Scientist: The target is the putative phosphinothricin acetyltransferase YwnH from Rhodobacterales: MSKLSIRPGASADIRQVADLLNEIIAAGGTTALTEPMTRDALEGWLFDNADRSTWHVAIDDTGEMLGFQWIGIWPELPPEACDIGTFVKTGRSGLGIGSALFEATKQAAIDLGYDWINANIRADNSGGLAYYQSRGFRDWGQLDNIELADGTKVNKTLKRYDLKD

The starting minibinder is: MSEEVKKLFREFYELRKNPQNEDNFPKMSRIAMRLVREYRKSGGKITLEGLSFSSEEEKEVYEFLLERVEAYAEYWR

The two are predicted to dock like this:
Amino acid sequence: MSKLSIRPGASADIRQVADLLNEIIAAGGTTALTEPMTRDALEGWLFDNADRSTWHVAIDDTGEMLGFQWIGIWPELPPEACDIGTFVKTGRSGLGIGSALFEATKQAAIDLGYDWINANIRADNSGGLAYYQSRGFRDWGQLDNIELADGTKVNKTLKRYDLKD
Amino acid sequence: MSEEVKKLFREFYELRKNPQNEDNFPKMSRIAMRLVREYRKSGGKITLEGLSFSSEEEKEVYEFLLERVEAYAEYWR
């Protein structure tokens, strides 16, 4: 019986976040990131705009990070919406990690005053599409022929979760 | 900053004025990606220096968009 602890991310978590994220990037196919992130870039992303953003980590009872989830502002989005990023350790999807992260993230988005959460997902990331659909996100748009940093072209699906009825 | 790049920032800002218009999001995303290409072409030399803004909100949108473009050109999305 594994126990899952969900809590806000802190500076001490950056090493494990970097290791996890770069492992996912190296595996490919699930994120638009194609090159490893430095710790400095990751700190910039996760700690910038803290009054409008937050992130949570999923830690097991051995102290291993199994995932993290971020929400925050994004230039294409209106001020009432946040963007979301979800990253779960390879081989651990389907164990309720993403569900536990989203419960904390949903409450945090409400507390921050957002009306809805945007998910911008590679159309070929079937696991990510299924995850957000299972959380109650609905399709609202798409982006075609998006070029990633490595020159790869992908389509993207836009899904949203409404925090207000 | 070139006139084409200035036009892209202006177009992004104009689209963002109507954030409830869902057709605007794909257009803004395409502009942001074009700005990433222009940023790479310039060798990372796009700057807002010397621009005048009609409001603090316009300045904040331009700064935020440039920050995204810089992050994406190096490590992001």
């Amino acid at each position: 019986m594994s126990k899952l602890s969900i809590r806000p991310g802190a500076s001490a978590d950056i090493r494990q976040v970097a290791d996890l994220l770069n492992e996912i990037i190296a595996a490919g196919g699930t994120t638009a990131l194609t090159e490893p992130m430095t710790r400095d870039a990751l700190e910039g992303w996760l700690f910038d705009n803290a009054d409008r953003s937050t992130w949570h980590v999923a830690i097991d009872d051995t102290g291993e990070m199994l995932g993290f989830q971020w929400i925050g502002i994004w230039p294409e989005l209106p001020p009432e919406a946040c963007d979301i990023g979800t990253f779960v350790k390879t081989g651990r999807s389907g164990l309720g990690i993403g569900s536990a992260l989203f419960e904390a993230t949903k409450q945090a988005a409400i507390d921050l005053g957002y009306d809805w959460i945007n998910a911008n997902i590679r159309a070929d990331n079937s696991g990510g599409l299924a995850y957000y659909q299972s959380r109650g996100f609905r399709d609202w748009g798409q982006l075609d022929n998006i070029e990633l940093a490595d020159g790869t072209k992908v389509n993207k699906t836009l899904k949203r979760y409404d925090l207000k009825d | 900053m070139s006139e084409e790049v200035k036009k892209l920032f202006r177009e992004f800002y104009e689209l963002r004025k109507n954030p409830q218009n869902e057709d605007n999001f794909p257009k803004m995303s395409r502009i942001a990606m074009r700005l990433v290409r222009e940023y790479r072409k310039s060798g990372g030399k796009i700057t807002l220096e010397g621009l005048s803004f009609s409001s603090e909100e316009e300045k904040e949108v331009y700064e935020f968009l440039l920050e995204r473009v810089e992050a994406y050109a190096e490590y992001w999305r």

Where does it sit?

Colleague: Its three helices meet the target's loop from Ile73 to Pro78, with the second also reaching strand residues Trp140, Leu143 and Leu158. Every structure and outcome here is computed, not measured. Each step is compared with the reference, the best design so far.

Scientist: Mutating the binder's serine 29 to glutamate and arginine 68 to alanine would impair recognition. True?

Colleague: Not true; predicted recognition improves, making this the reference. In helix 2, Ser29 hydrogen-bonds to the target's Glu76. The longer Glu29 hydrogen-bonds to the target's Asn120 and forms a salt bridge with Lys156, plausibly outweighing repulsion from Glu76. In helix 3, Ala68 gives up arginine's salt bridge to Glu76 but still rests against the target's Trp74 and Pro75.

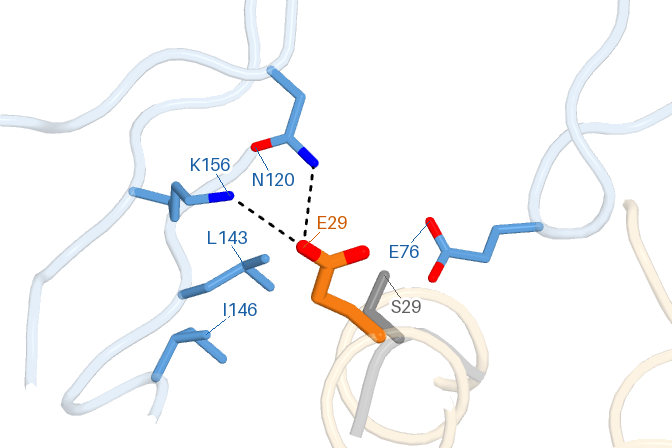
Serine 29 to glutamate, old side chain gray and new orange, with the target's Glu76, Asn120 and Lys156 in blue. These views use one predicted model apiece and draw its polar contacts as dashes; the text follows the consensus of the predictions, so the two can differ.

Scientist: Are alanine 32 to leucine and tyrosine 75 to leucine a gain or a loss?

Colleague: Seemingly a gain in predicted binding, and both carry forward. Leu32, in helix 2, presses against the target's Glu76, which alanine only grazes. In helix 3, position 75 trades the target's Met37 and Ala41 for the hydrophobic Leu21 and Trp45. Either could be helping through closer packing.

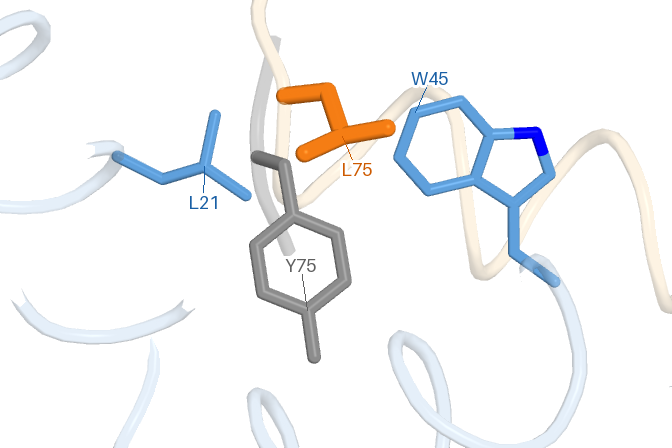
Tyrosine 75 to leucine near the target's Leu21 and Trp45, with the old binder laid onto the new pose.

Scientist: Would methionine 33 to arginine with arginine 77 to isoleucine bind better or worse?

Colleague: Far worse than the reference, as predicted. Met33, in helix 2, lies against the target's Leu148; arginine instead brings positive charge near the target's Lys156, and the binder's Glu29 loses its links to Lys156 and Asn120. At the binder's tail, isoleucine cannot keep arginine's salt bridge to the target's Asp83. Both changes may hurt.

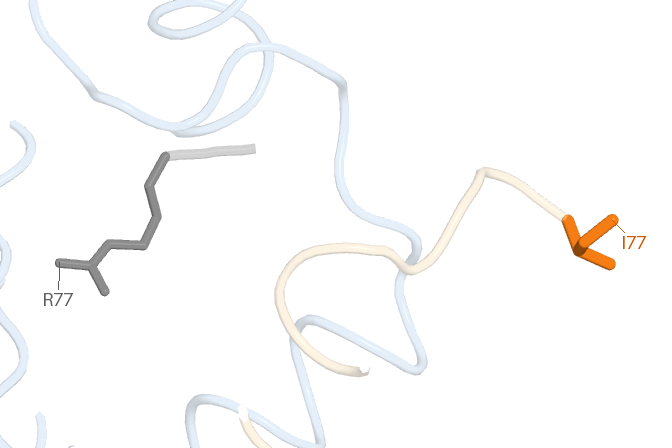
Arginine 77 to isoleucine, with the old binder laid onto the new pose and no target residue close enough to draw.

Scientist: Classify the effect of phenylalanine 12 to methionine with glutamate 29 to aspartate.

Colleague: Predicted binding is greatly decreased, with no reliable placement on the target, so the reference stays. Phe12, in helix 1, covers the target's Pro75 and Glu76, which flexible methionine may do less well. Aspartate keeps the charge but may be too short to reach the target's Asn120 and Lys156.

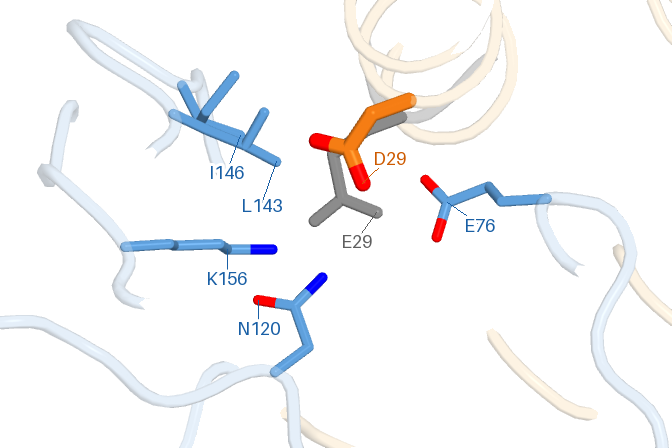
Glutamate 29 to aspartate beside the target's Glu76, Asn120 and Lys156.

Scientist: Arginine 37 to histidine and tyrosine 39 to leucine would impair recognition. True?

Colleague: True, predicted recognition is badly impaired and the pose uncertain, so neither is kept. Both sit in helix 2. Arg37 stretches along the target's Glu147, Leu148 and Ala149, perhaps beyond histidine's reach. Tyr39 has no lasting target contact, so the interface cannot explain any part it plays.

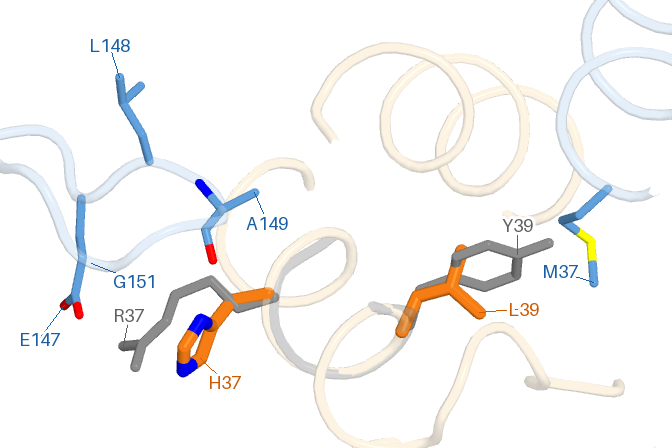
Arginine 37 to histidine and tyrosine 39 to leucine, laid onto the earlier pose near the target's Glu147, Leu148 and Ala149.

Scientist: Gain or loss for glutamate 29 to tyrosine with alanine 68 to asparagine?

Colleague: A large predicted loss, without a dependable pose; the reference holds. Tyrosine is bulky and cannot form a salt bridge with the target's Lys156. Asparagine puts a polar group where alanine meets the rings of the target's Trp74 and Pro75. Their effects cannot be separated.

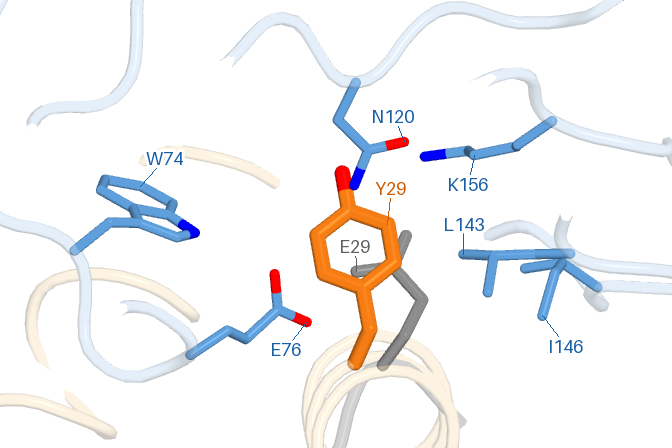
Glutamate 29 to tyrosine, laid onto the earlier pose near the target's Glu76, Asn120 and Lys156.

Scientist: Better or worse with arginine 16 to valine and glutamate 22 to methionine?

Colleague: Neither; predicted binding is about the same, and the reference stays. In helix 1, valine loses arginine's hydrogen bonds to the backbone of the target's Pro75 and Leu77. At the start of helix 2, methionine keeps glutamate's contact with the target's Trp140 and adds Pro78 and Trp116. The extra hydrophobic contact may offset the lost bonds.

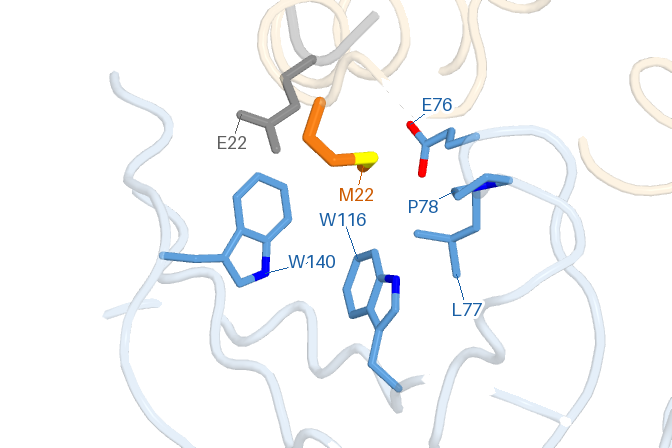
Glutamate 22 to methionine near the target's Pro78, Trp116 and Trp140.

Scientist: How would you classify glutamate 29 to glutamine with alanine 68 to glycine?

Colleague: Predicted binding is decreased, so both are dropped. Glutamine keeps the hydrogen bond to the target's Asn120 and contact with Leu143 and Ile146, but loses the Lys156 salt bridge, suggesting charge matters as well as length. However, glycine also leaves the target's Trp74 and Pro75 scarcely touched.

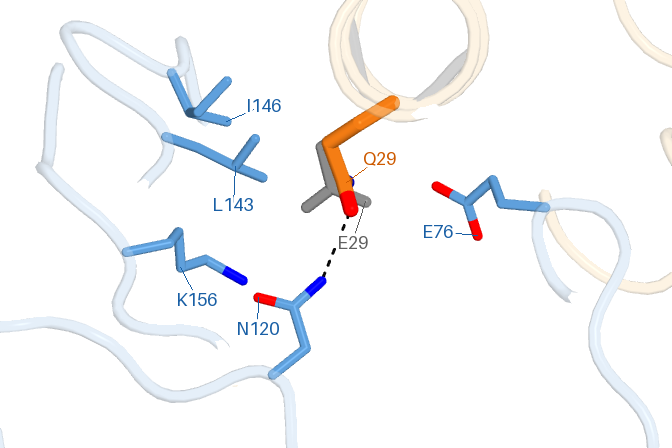
Glutamate 29 to glutamine among the target's Asn120, Leu143, Ile146 and Lys156.

Scientist: Glutamate 70 to tyrosine and alanine 73 to glycine would impair recognition. True?

Colleague: True, and severely in the prediction, which finds no trustworthy pose. The reference stands. Neither original residue steadily touches the target, so contacts don't explain this. Glycine might destabilize helix 3, where both sit.

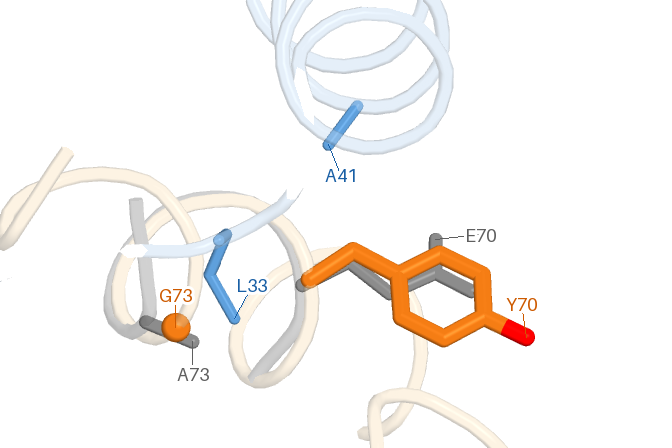
Glutamate 70 to tyrosine and alanine 73 to glycine, laid onto the earlier pose near the target's Leu33 and Ala41.

Scientist: Is combining glutamine 20 to glutamate, phenylalanine 25 to leucine and arginine 77 to glutamate a gain or a loss?

Colleague: Seemingly a large loss, with the predicted placement unreliable; none carries forward. Phe25, in helix 2, nestles among the target's Glu76, Leu77, Trp140, Leu143 and Leu158, a space leucine may underfill. Glu77 reverses the charge that pairs with the target's Asp83. Glu20 adds charge to a binder loop touching the target's Pro78.

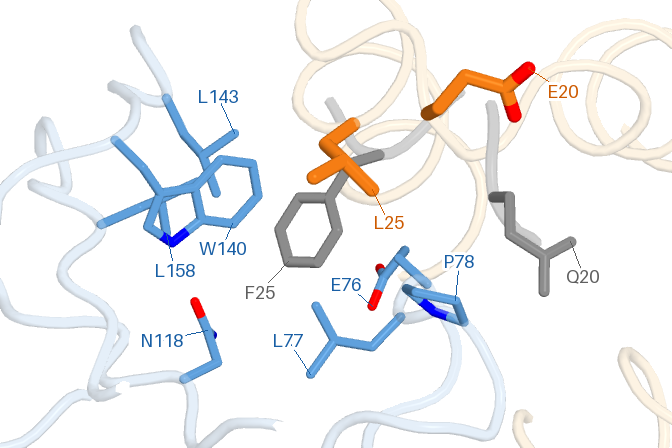
Phenylalanine 25 to leucine and glutamine 20 to glutamate, with the target's Pro78, Trp140, Leu143 and Leu158.

Scientist: Would phenylalanine 25 to leucine do better or worse with glutamate 74 to glutamine and arginine 77 to asparagine?

Colleague: Far worse than the reference in the prediction, again with no clear pose. Gln74 neutralizes a helix 3 residue lying against the target's Met37 and Ala41. Both Leu25 variants also remove the binder's Arg77, so the missing ring and the missing charge remain joint suspects.

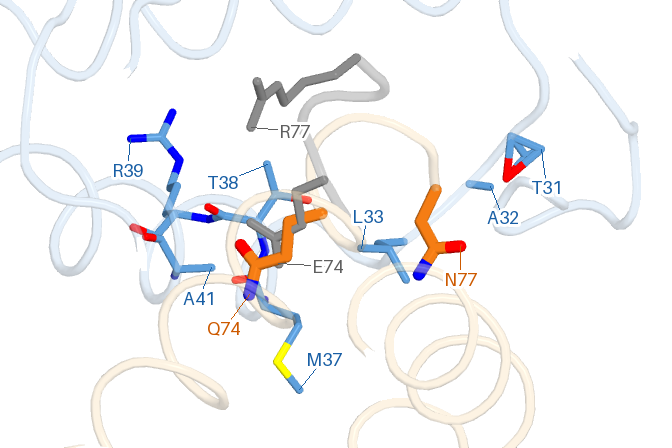
Arginine 77 to asparagine and glutamate 74 to glutamine, laid onto the earlier pose near the target's Leu33, Met37 and Ala41.

Scientist: Classify phenylalanine 64 to leucine, glutamate 67 to lysine and leucine 75 to methionine together.

Colleague: Predicted binding is increased, giving a new reference. All three lie in helix 3. Leu64 keeps phenylalanine's contacts with the target's Ile73, Trp74 and Pro75. Lys67 turns repulsion from the target's Asp48 into a salt bridge, a plausible contributor. Met75 keeps the target's Trp45 and exchanges Leu21 for Leu33 and Met37.

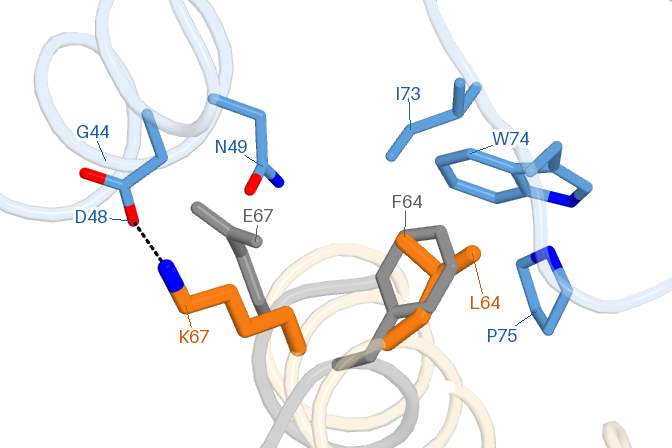
Phenylalanine 64 to leucine and glutamate 67 to lysine near the target's Asp48, Ile73, Trp74 and Pro75.

Scientist: Proline 26 to serine and tryptophan 76 to glutamine would impair recognition. True?

Colleague: Not true; recognition is predicted to improve, and both are kept. Ser26 only brushes the target's Leu143, which proline rests against. Near the binder's tail, Gln76 trades tryptophan's broad contact around the target's Leu33 for Glu35. That hardly explains a gain, though removing proline may let helix 2 settle: the binder's Glu22 now hydrogen-bonds to the backbone of the target's Gln142.

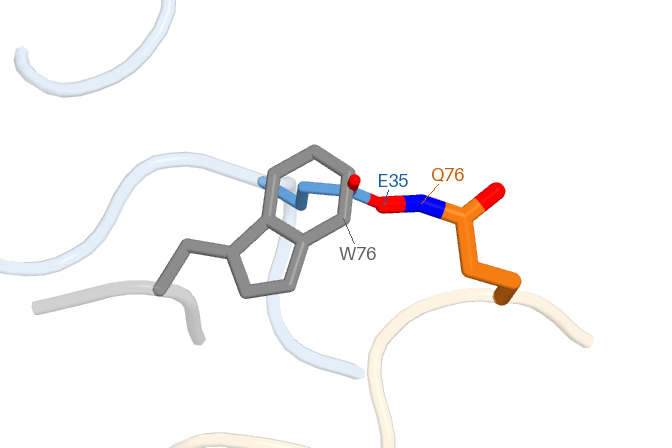
Tryptophan 76 to glutamine beside the target's Glu35, with the old binder laid onto the new pose.

Scientist: Gain or loss for glutamate 22 to valine with arginine 30 to lysine?

Colleague: A predicted gain, and this becomes the reference. Val22 gives up that hydrogen bond but lies against the target's Trp140 and Gly141, which may suit a nonpolar side chain. Lys30, also in helix 2, keeps arginine's contact with the target's Ile146 and its backbone hydrogen bond to Asp144, losing the one to Asn145.

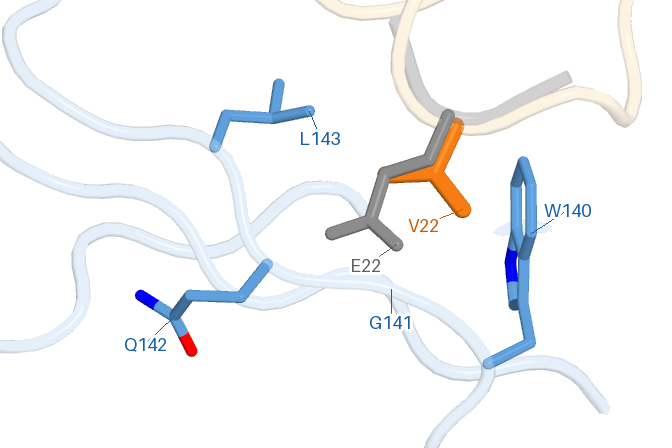
Glutamate 22 to valine near the target's Trp140, Gly141 and Gln142.

Scientist: Better or worse with glutamine 20 to glutamate and alanine 68 to glycine?

Colleague: Neither; they are predicted to be about level, so the reference stays. Glu20 turns a hydrogen bond with the target's Arg160 into a salt bridge, but approaches the target's negative Glu80. Gly68 again just skims the target's Trp74 and Pro75. Their tolerance here suggests that partner mutations drove the earlier losses, though the background has changed.

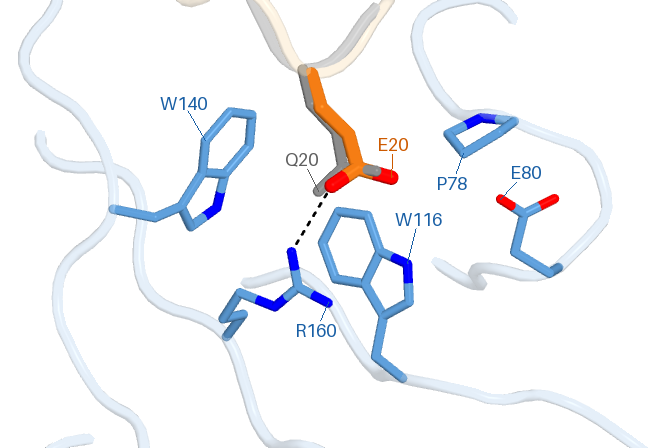
Glutamine 20 to glutamate near the target's Glu80, Trp116 and Arg160.

Scientist: Which design comes out best?

Colleague: The reference that introduces Val22 and Lys30, predicted to bind far better than the start, with a confident interface: MSEEVKKLFREFYELRKNPQNVDNFSKMEKILMRLVREYRKSGGKITLEGLSFSSEEEKEVYELLLKAVEAYAEMQR

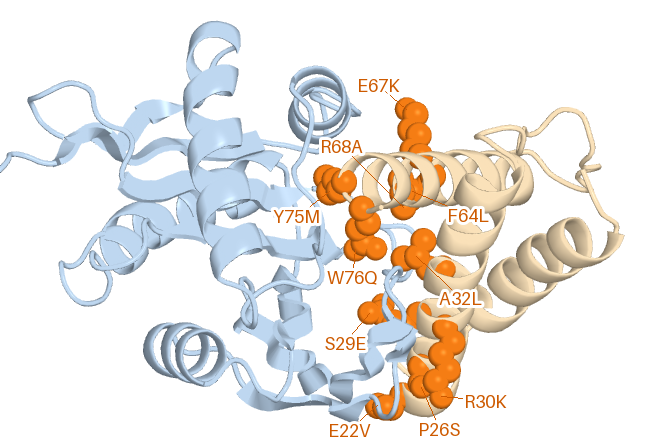
The final complex, target pale blue and binder pale orange, with side chains that differ from the start as orange spheres.

Scientist: So what does this target want?

Colleague: The predictions favor nonpolar cover around its Ile73 to Pro78 loop, from the binder's Phe12, Leu64, Leu65 and Ala68, with Phe25 spanning that loop and the strands. They favor a long acidic side chain at binder position 29, reaching the target's Asn120 and Lys156. Hydrophobic Val22, Met33 and Met75 suit the target's Trp140, Leu148 and Leu33 respectively, while the binder's Lys30 and Arg37 hydrogen-bond to its backbone at Asp144 and Glu147.

They argue against shortening or neutralizing the binder's Glu29, placing positive charge at 33, shrinking Phe25 or replacing Arg77, although Arg77 has no steady contact in the final pose. Every step combines mutations, so each single-position preference is an inference.